Client: The target is 1205_t:CDS:1 from Paraglomus brasilianum: MSQALQTISQETALVDNIPSLDISRTLTAIQTAITRLDTTTATMTNRIDALTTTMTNRIDALTDRIDNMDTRNLARVLNLRITAPDTTLEVISDTTGNVPQNYPETIAALRAMTRQNIDALLTFYRLQNTGTVENKRIRLAKHLGIRLS

The starting minibinder is: MFEIYKLLRELEILVDELIDLFKNGDLSSKEDREKAKSLISEIAKKLEELEEAVDKEEKKESNN

Computed backbone of the complex, before any changes:
């Protein structure tokens, strides 16, 4: 997983020249400049500093969530291209970046999963846990970007 | 994801305006302090919009 992410990131940087968003560093620099103001404006400076700190924390959290979504989407695209039953699958994290303990390593493993293991993964990914075992397996496969047929 | 990147670009523009105010303005001036507060409020609103867009996209992954 880590090697595939590094490779894809390198290829994207070569093709996609969109600059990295660094709003947090910029807001931190603004906060530093505000802090240098004369004490006669201290109350306004403190309010601006507090708002800037809060916004920096929110932007950092958003950046992590957006990066995590991009990573999951890329992993799904890679999994969709896998047809061999024994090829190692890319791991799909949840929305907080956690990786499940019982992730299927291959398409063959996903096909062989018991109802109990499928239910555990559906719960981990916060997916609906209804229907037949095969309905659940298809729902899980769709979430992971895996083509079972 | 298009909406998310659109909102990120709009947020970047607002932050650039705030940076310009601090570089070219005079924060001992009440007028410039009020401009700074207004820009920070717009940035906060844009952040809220971006957070909502990210929430929506994450929900599409899980249930819908």
């Amino acid at each position: 997983m880590s090697q595939a992410l590094q490779t894809i990131s390198q290829e994207t940087a070569l093709v996609d020249n969109i600059p990295s968003l660094d709003i947090s560093r910029t807001l931190t620099a603004i906060q530093t400049a505000i802090t240098r103001l004369d004490t006669t404006t201290a109350t306004m400076t403190n309010r601006i500093d507090a708002l800037t700190t809060t916004m920096t924390n929110r932007i950092d959290a958003l950046t992590d969530r957006i990066d995590n979504m991009d990573t999951r989407n890329l992993a799904r695209v890679l999994n969709l291209r896998i047809t061999a039953p024994d090829t190692t699958l890319e791991v799909i994290s949840d929305t907080t970046g956690n990786v499940p303990q019982n992730y299927p390593e291959t398409i063959a493993a996903l096909r062989a999963m018991t109802r109990q293991n499928i239910d555990a993964l559906l719960t981990f990914y916060r997916l609906q846990n209804t229907g037949t075992v095969e309905n659940k397996r298809i729902r899980l496969a769709k979430h992971l970007g895996i083509r079972l047929s | 994801m298009f909406e998310i990147y659109k909102l990120l670009r709009e947020l970047e523009i607002l932050v650039d305006e705030l940076i310009d105010l601090f570089k070219n303005g005079d924060l001992s001036s009440k007028e410039d302090r009020e401009k700074a507060k207004s820009l920070i409020s717009e940035i906060a609103k844009k952040l809220e919009e971006l957070e909502e867009a990210v929430d929506k996209e994450e929900k599409k992954e899980s249930n819908n």

Consultant: All the structures and binding effects we discuss are computed predictions, not measurements.

Client: What do Y5W and E61Q do to the binder?

Consultant: This mutant ranks far lower and has no reliable pose, so the start remains the working design. Y5, in the binder's first helix, hydrogen-bonds to the target's D70; E61, in the second, forms salt bridges with R72 and R76. Tryptophan lacks the hydroxyl and glutamine the charge, so either loss could matter.

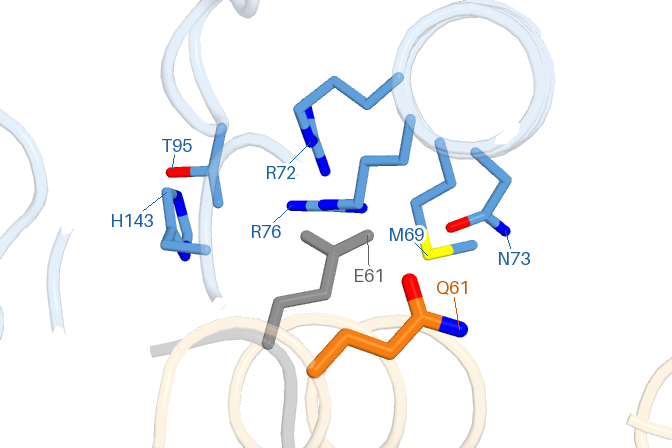
E61Q overlaid on the earlier pose near the target's R72, R76 and H143, with the old side chain gray, the new one orange and target residues blue. Here and below, any dashes link polar atoms that lie close in one sampled model; some don't hold up in repeat predictions, and the text doesn't count them.

Client: What about A44D with S62R, both in the second helix?

Consultant: They come out ahead in the prediction and enter the working design. Both original residues only graze the target. D44 now pairs with its R58 and rests against M55, while the long R62 reaches R126 and L127. The pose shifts and the binder's E58 leaves M69, but the added contacts plausibly outweigh that.

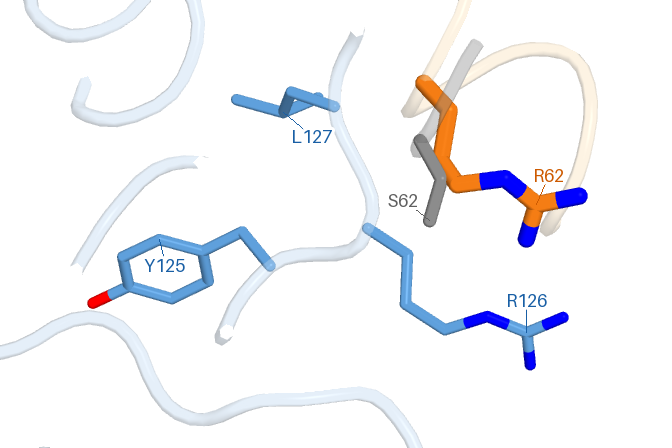
S62R beside the target's Y125, R126 and L127.

Client: And L8Q with E57Q?

Consultant: The mutant is superior by the score, so both carry forward. Q8 lies against the target's I66 as leucine did, and Q57 against M69 as glutamate did. These unchanged contacts don't explain the gain.

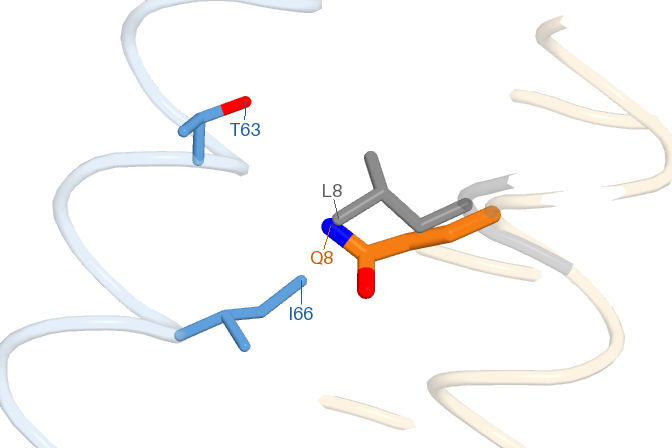
L8Q near the target's T63 and I66.

Client: How do I40L and E48D fare?

Consultant: They are predicted to boost binding and join the working design. L40 keeps the target's L51 but gives up M55, and the binder's R33 gains I48. E48 scarcely reached the target's R58, whereas the shorter D48 forms a salt bridge with it. Better charge placement may help, though neither replacement appears alone.

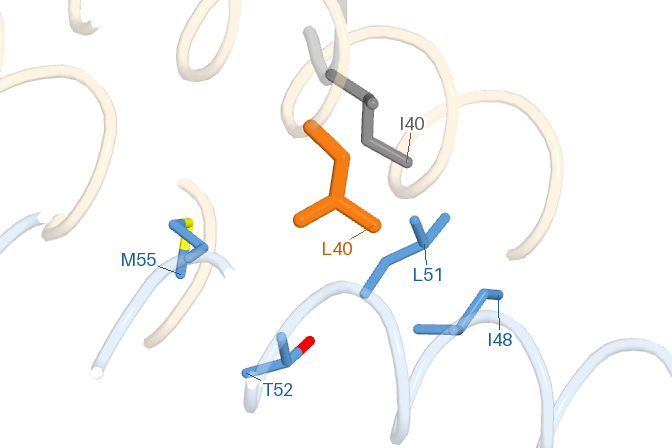
I40L among the target's I48, L51, T52 and M55.

Client: What happens with E61L and N64H?

Consultant: The mutant underperforms badly in silico and is dropped. Leucine cannot keep E61's salt bridges to the target's R72 and R76, and the binder's E58 loses T95. The terminal residue 64 only brushes the target either way, so the missing acid is the likelier cause.

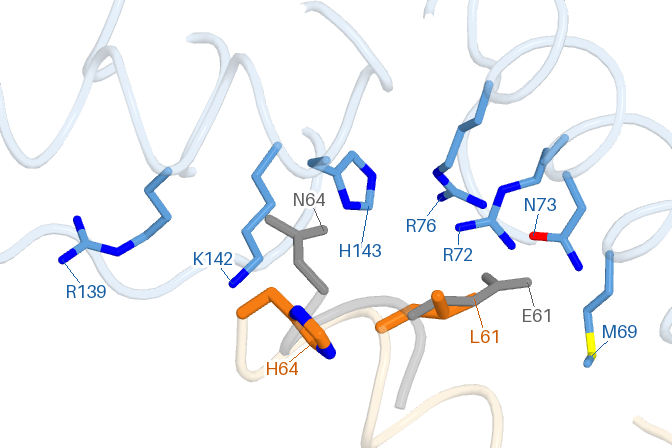
E61L and N64H near the target's R72, R76, R139 and K142.

Client: Suppose we make L18N and E58K?

Consultant: That ranks far lower, with no trustworthy pose, and neither is kept. The binder's E58 pairs with the target's R65 and, in the working design, touches M69 and T95; lysine would bring like charges together. L18 has no stable target contact here, though asparagine might unsettle its helix.

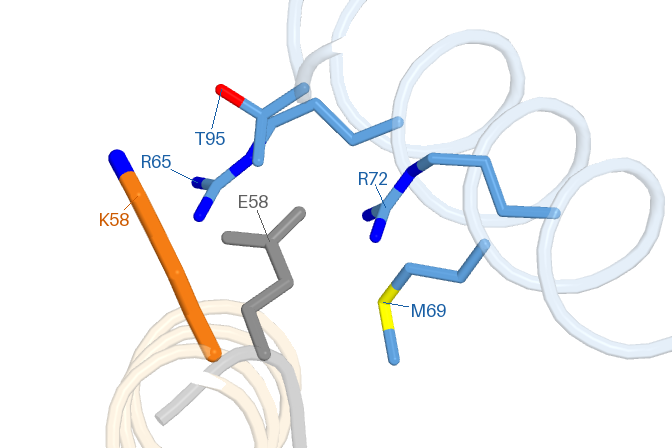
E58K near the target's R65, M69 and T95.

Client: And I43V with E58V?

Consultant: The pair is inferior by the score, so the working design stands. V43 still meets the target's M55, as isoleucine did. V58 retains T95 but loses M69 and the R65 salt bridge, which probably explains the drop.

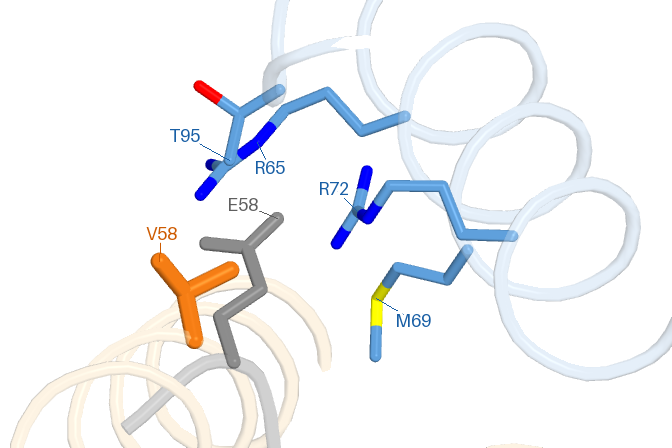
E58V beside the target's R65, M69 and T95.

Client: What do L50Y and Q57M give?

Consultant: They come out far behind in the prediction and are discarded. The binder is displaced: residue 50 moves from the target's L62 and I66 to M44 and I48, and residue 57 from M69 to L51. The binder's M1, I4 and Y5 lose their contacts too. Tyrosine may be too bulky for leucine's site, though methionine could contribute.

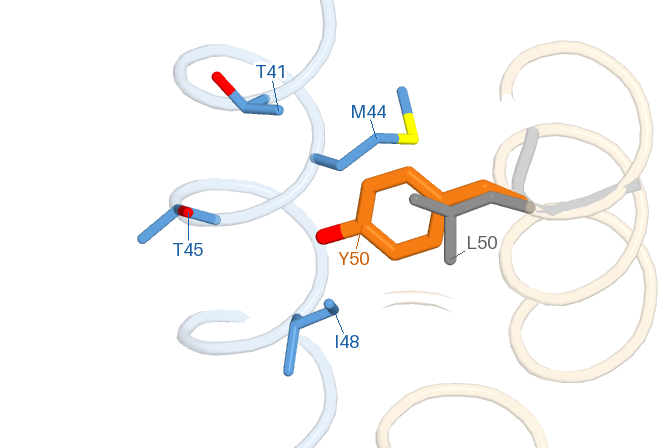
L50Y near the target's M44 and I48, with the old binder overlaid on the new pose.

Client: How about I4V, I13V and K37L?

Consultant: This mutant outperforms in silico and becomes the working design. V4 keeps the target's I66, and residue 13 has no lasting contact before or after. K37 only skimmed M44, but L37 settles against I48 and R47, plausibly suiting that spot better than a positive charge. The binder's R33 also gains a hydrogen bond to T41, and its L47 meets M55.

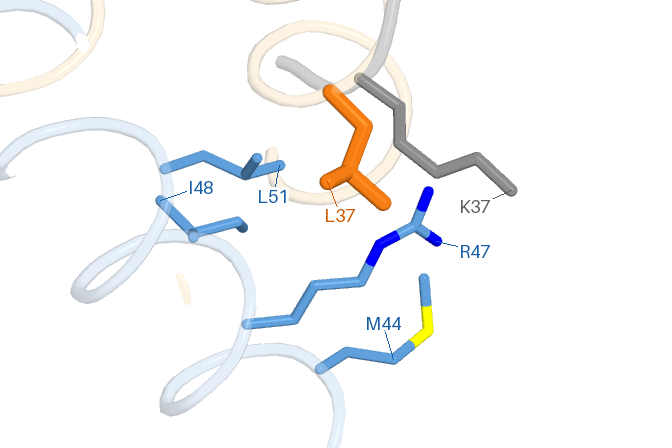
K37L among the target's M44, R47, I48 and L51.

Client: What of L18H with L50E?

Consultant: They are predicted to diminish binding, so we leave them out. Residue 18, by now resting on the target's M55, trades that for a hydrogen bond to T52. E50 keeps L62 but loses I66, and the binder's E51 loses its bridge to R65. Polar groups seem poor substitutes against these nonpolar side chains.

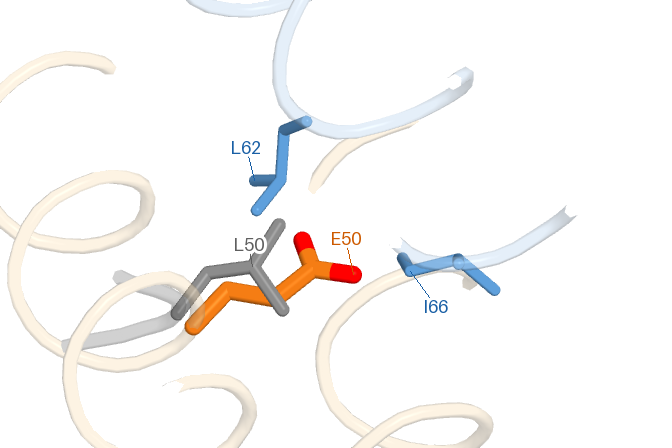
L50E beside the target's L62 and I66.

Client: And R33F with L37M?

Consultant: The mutant ranks about level, and the working design is unchanged. F33 keeps the target's M44 and I48 but gives up the T41 hydrogen bond. M37 adds L51 to R47 and I48, while the binder's A36 and L40 lose I48. Gains and losses may cancel.

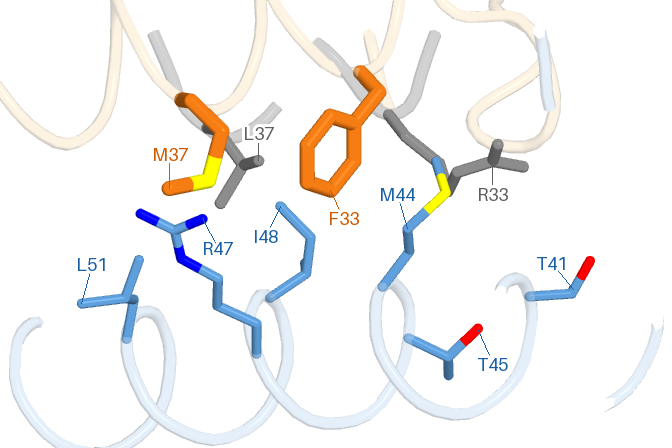
R33F and L37M near the target's T41, M44, R47, I48 and L51.

Client: What comes of Q8K and L47F?

Consultant: They are far inferior by the score and are set aside. K8 largely withdraws from the target's I66. F47 keeps R58 and I59 but exchanges M55 for L62, and the binder's L18, R33 and A36 lose contacts. The ring may disturb the fit between helices, but lysine could share the blame.

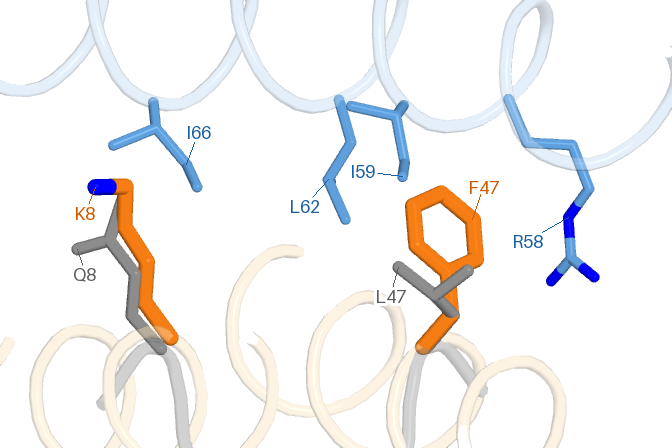
L47F and Q8K near the target's R58, I59, L62 and I66, with the old binder overlaid on the new pose.

Client: What about D55W and E58W?

Consultant: The mutant falls far behind in the prediction, lacks a dependable pose and is not kept. Both original acids pair with the target's R65. Tryptophans remove that charge pairing and add considerable bulk, either of which could upset the interface.

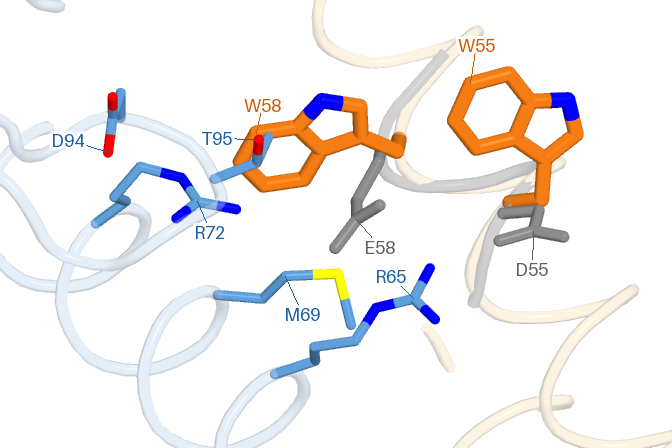
D55W and E58W overlaid on the earlier pose near the target's R65, M69 and T95.

Client: And L11E with E51D?

Consultant: They tie with the working design in silico, so it stays. E11 rests on the target's I59, which leucine hardly reached. D51 keeps L62 and the R65 salt bridge but loses R58. The binder's D44 and D48 may cover that arginine well enough.

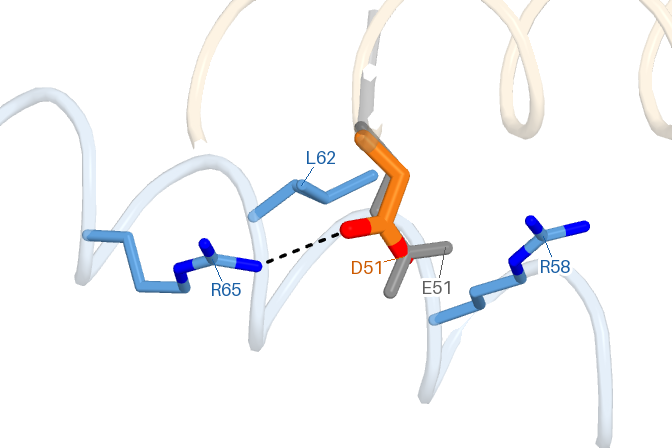
E51D beside the target's R58, L62 and R65.

Client: How does L37M do with L47A?

Consultant: Predicted binding is about the same, and neither is adopted. M37 keeps the target's I48 and swaps R47 for L51. The small A47 loses M55 and I59, retaining only R58. The contacts don't explain why this costs so little.

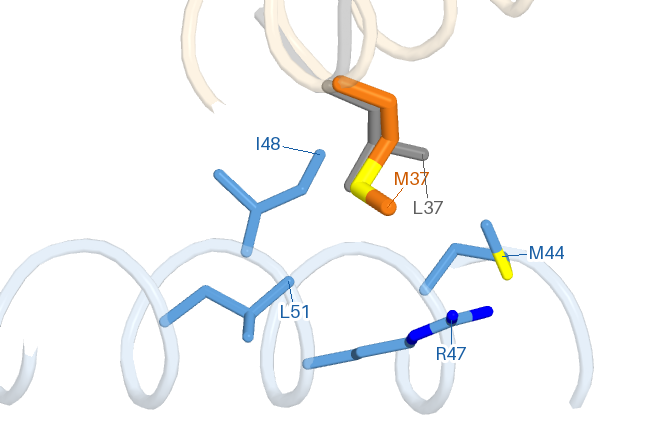
L37M among the target's M44, R47, I48 and L51.

Client: Then Y5K with E58W?

Consultant: That is predicted to diminish binding sharply, so it goes no further. K5 turns the hydrogen bond with the target's D70 into a salt bridge. W58 touches T95 and R126 but abandons R65 and M69, and the binder's E51 loses R65 too. The new bridge apparently cannot compensate, and losing tyrosine may itself cost something.

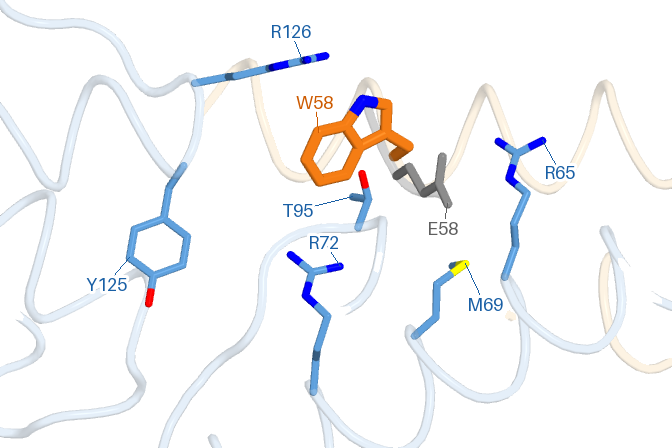
E58W near the target's R65, M69, T95 and R126.

Client: What about R33F with E58A?

Consultant: It ranks far lower and is dropped. The pose moves, F33 again loses the target's T41, and A58 gives up R65 and T95 while barely reaching M69. Since R33F was tolerated alongside L37M, suspicion falls mainly on E58A.

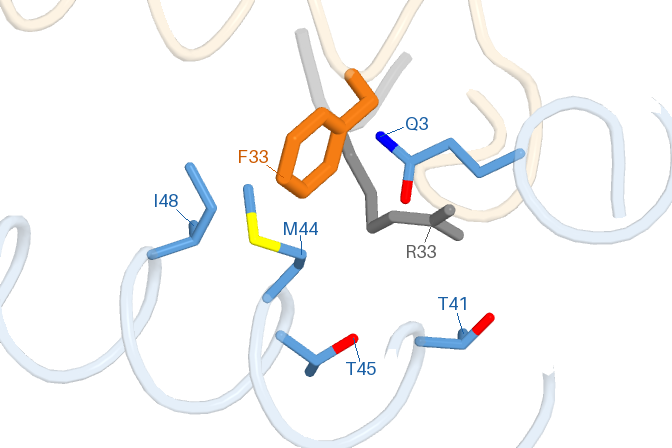
R33F near the target's T41, M44 and I48.

Client: And L27V, E58A and R62Y?

Consultant: They underperform in silico and are not carried forward. V27, in the loop between the binder's helices, loses the target's I48. A58 forfeits the R65 salt bridge, and Y62 only grazes R126, where arginine rested. Any of these could contribute.

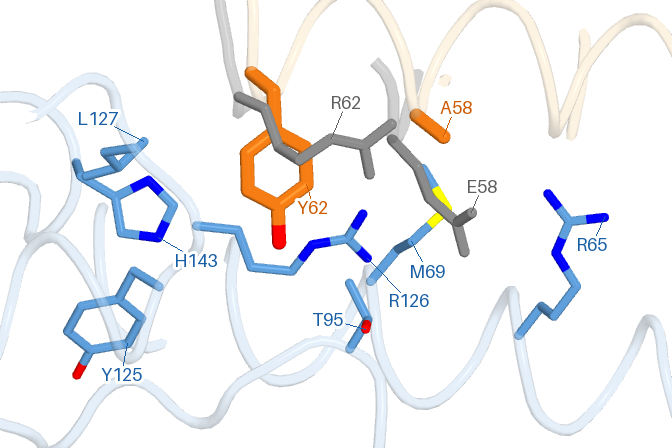
R62Y and E58A near the target's R65, M69, R126 and L127.

Client: Which design is best overall?

Consultant: The one carrying I4V, L8Q, I13V, K37L, I40L, A44D, E48D, E57Q and S62R. It ranks far higher than the start, with a confidently predicted interface: MFEVYKLQRELEVLVDELIDLFKNGDLSSKEDREKALSLLSEIDKKLDELEEAVDKQEKKERNN

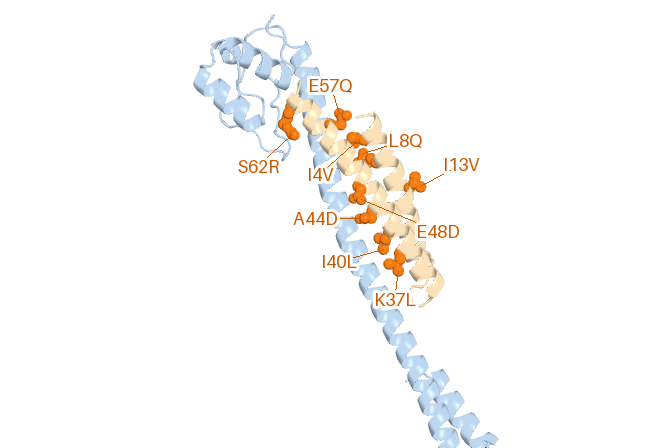
The final complex, with the target pale blue, the binder pale orange and side chains that differ from the start as orange spheres.

Client: So what does this target want from a binder?

Consultant: The predictions favor acids along the binder's second helix, facing the target's arginines: D44 and D48 for R58, E51 for R58 and R65, D55 and E58 for R65, and E61 for R72 and R76. Every mutant replacing the binder's E58 or E61 ranks lower, although each carries another replacement too.

They also favor medium-sized nonpolar residues at binder positions 37, 40, 43, 50 and 54, along the target's stripe of I48, L51, M55, L62, I66 and M69. The first helix adds L18 against M55 and Y5's hydrogen bond to D70. Positions 33, 37 and 51 allow some variation, and 47 accepts alanine alongside L37M.

Going by these paired changes, avoid removing the acids at 58 and 61, putting aromatic rings at 47 or 50, or making 18 and 50 polar.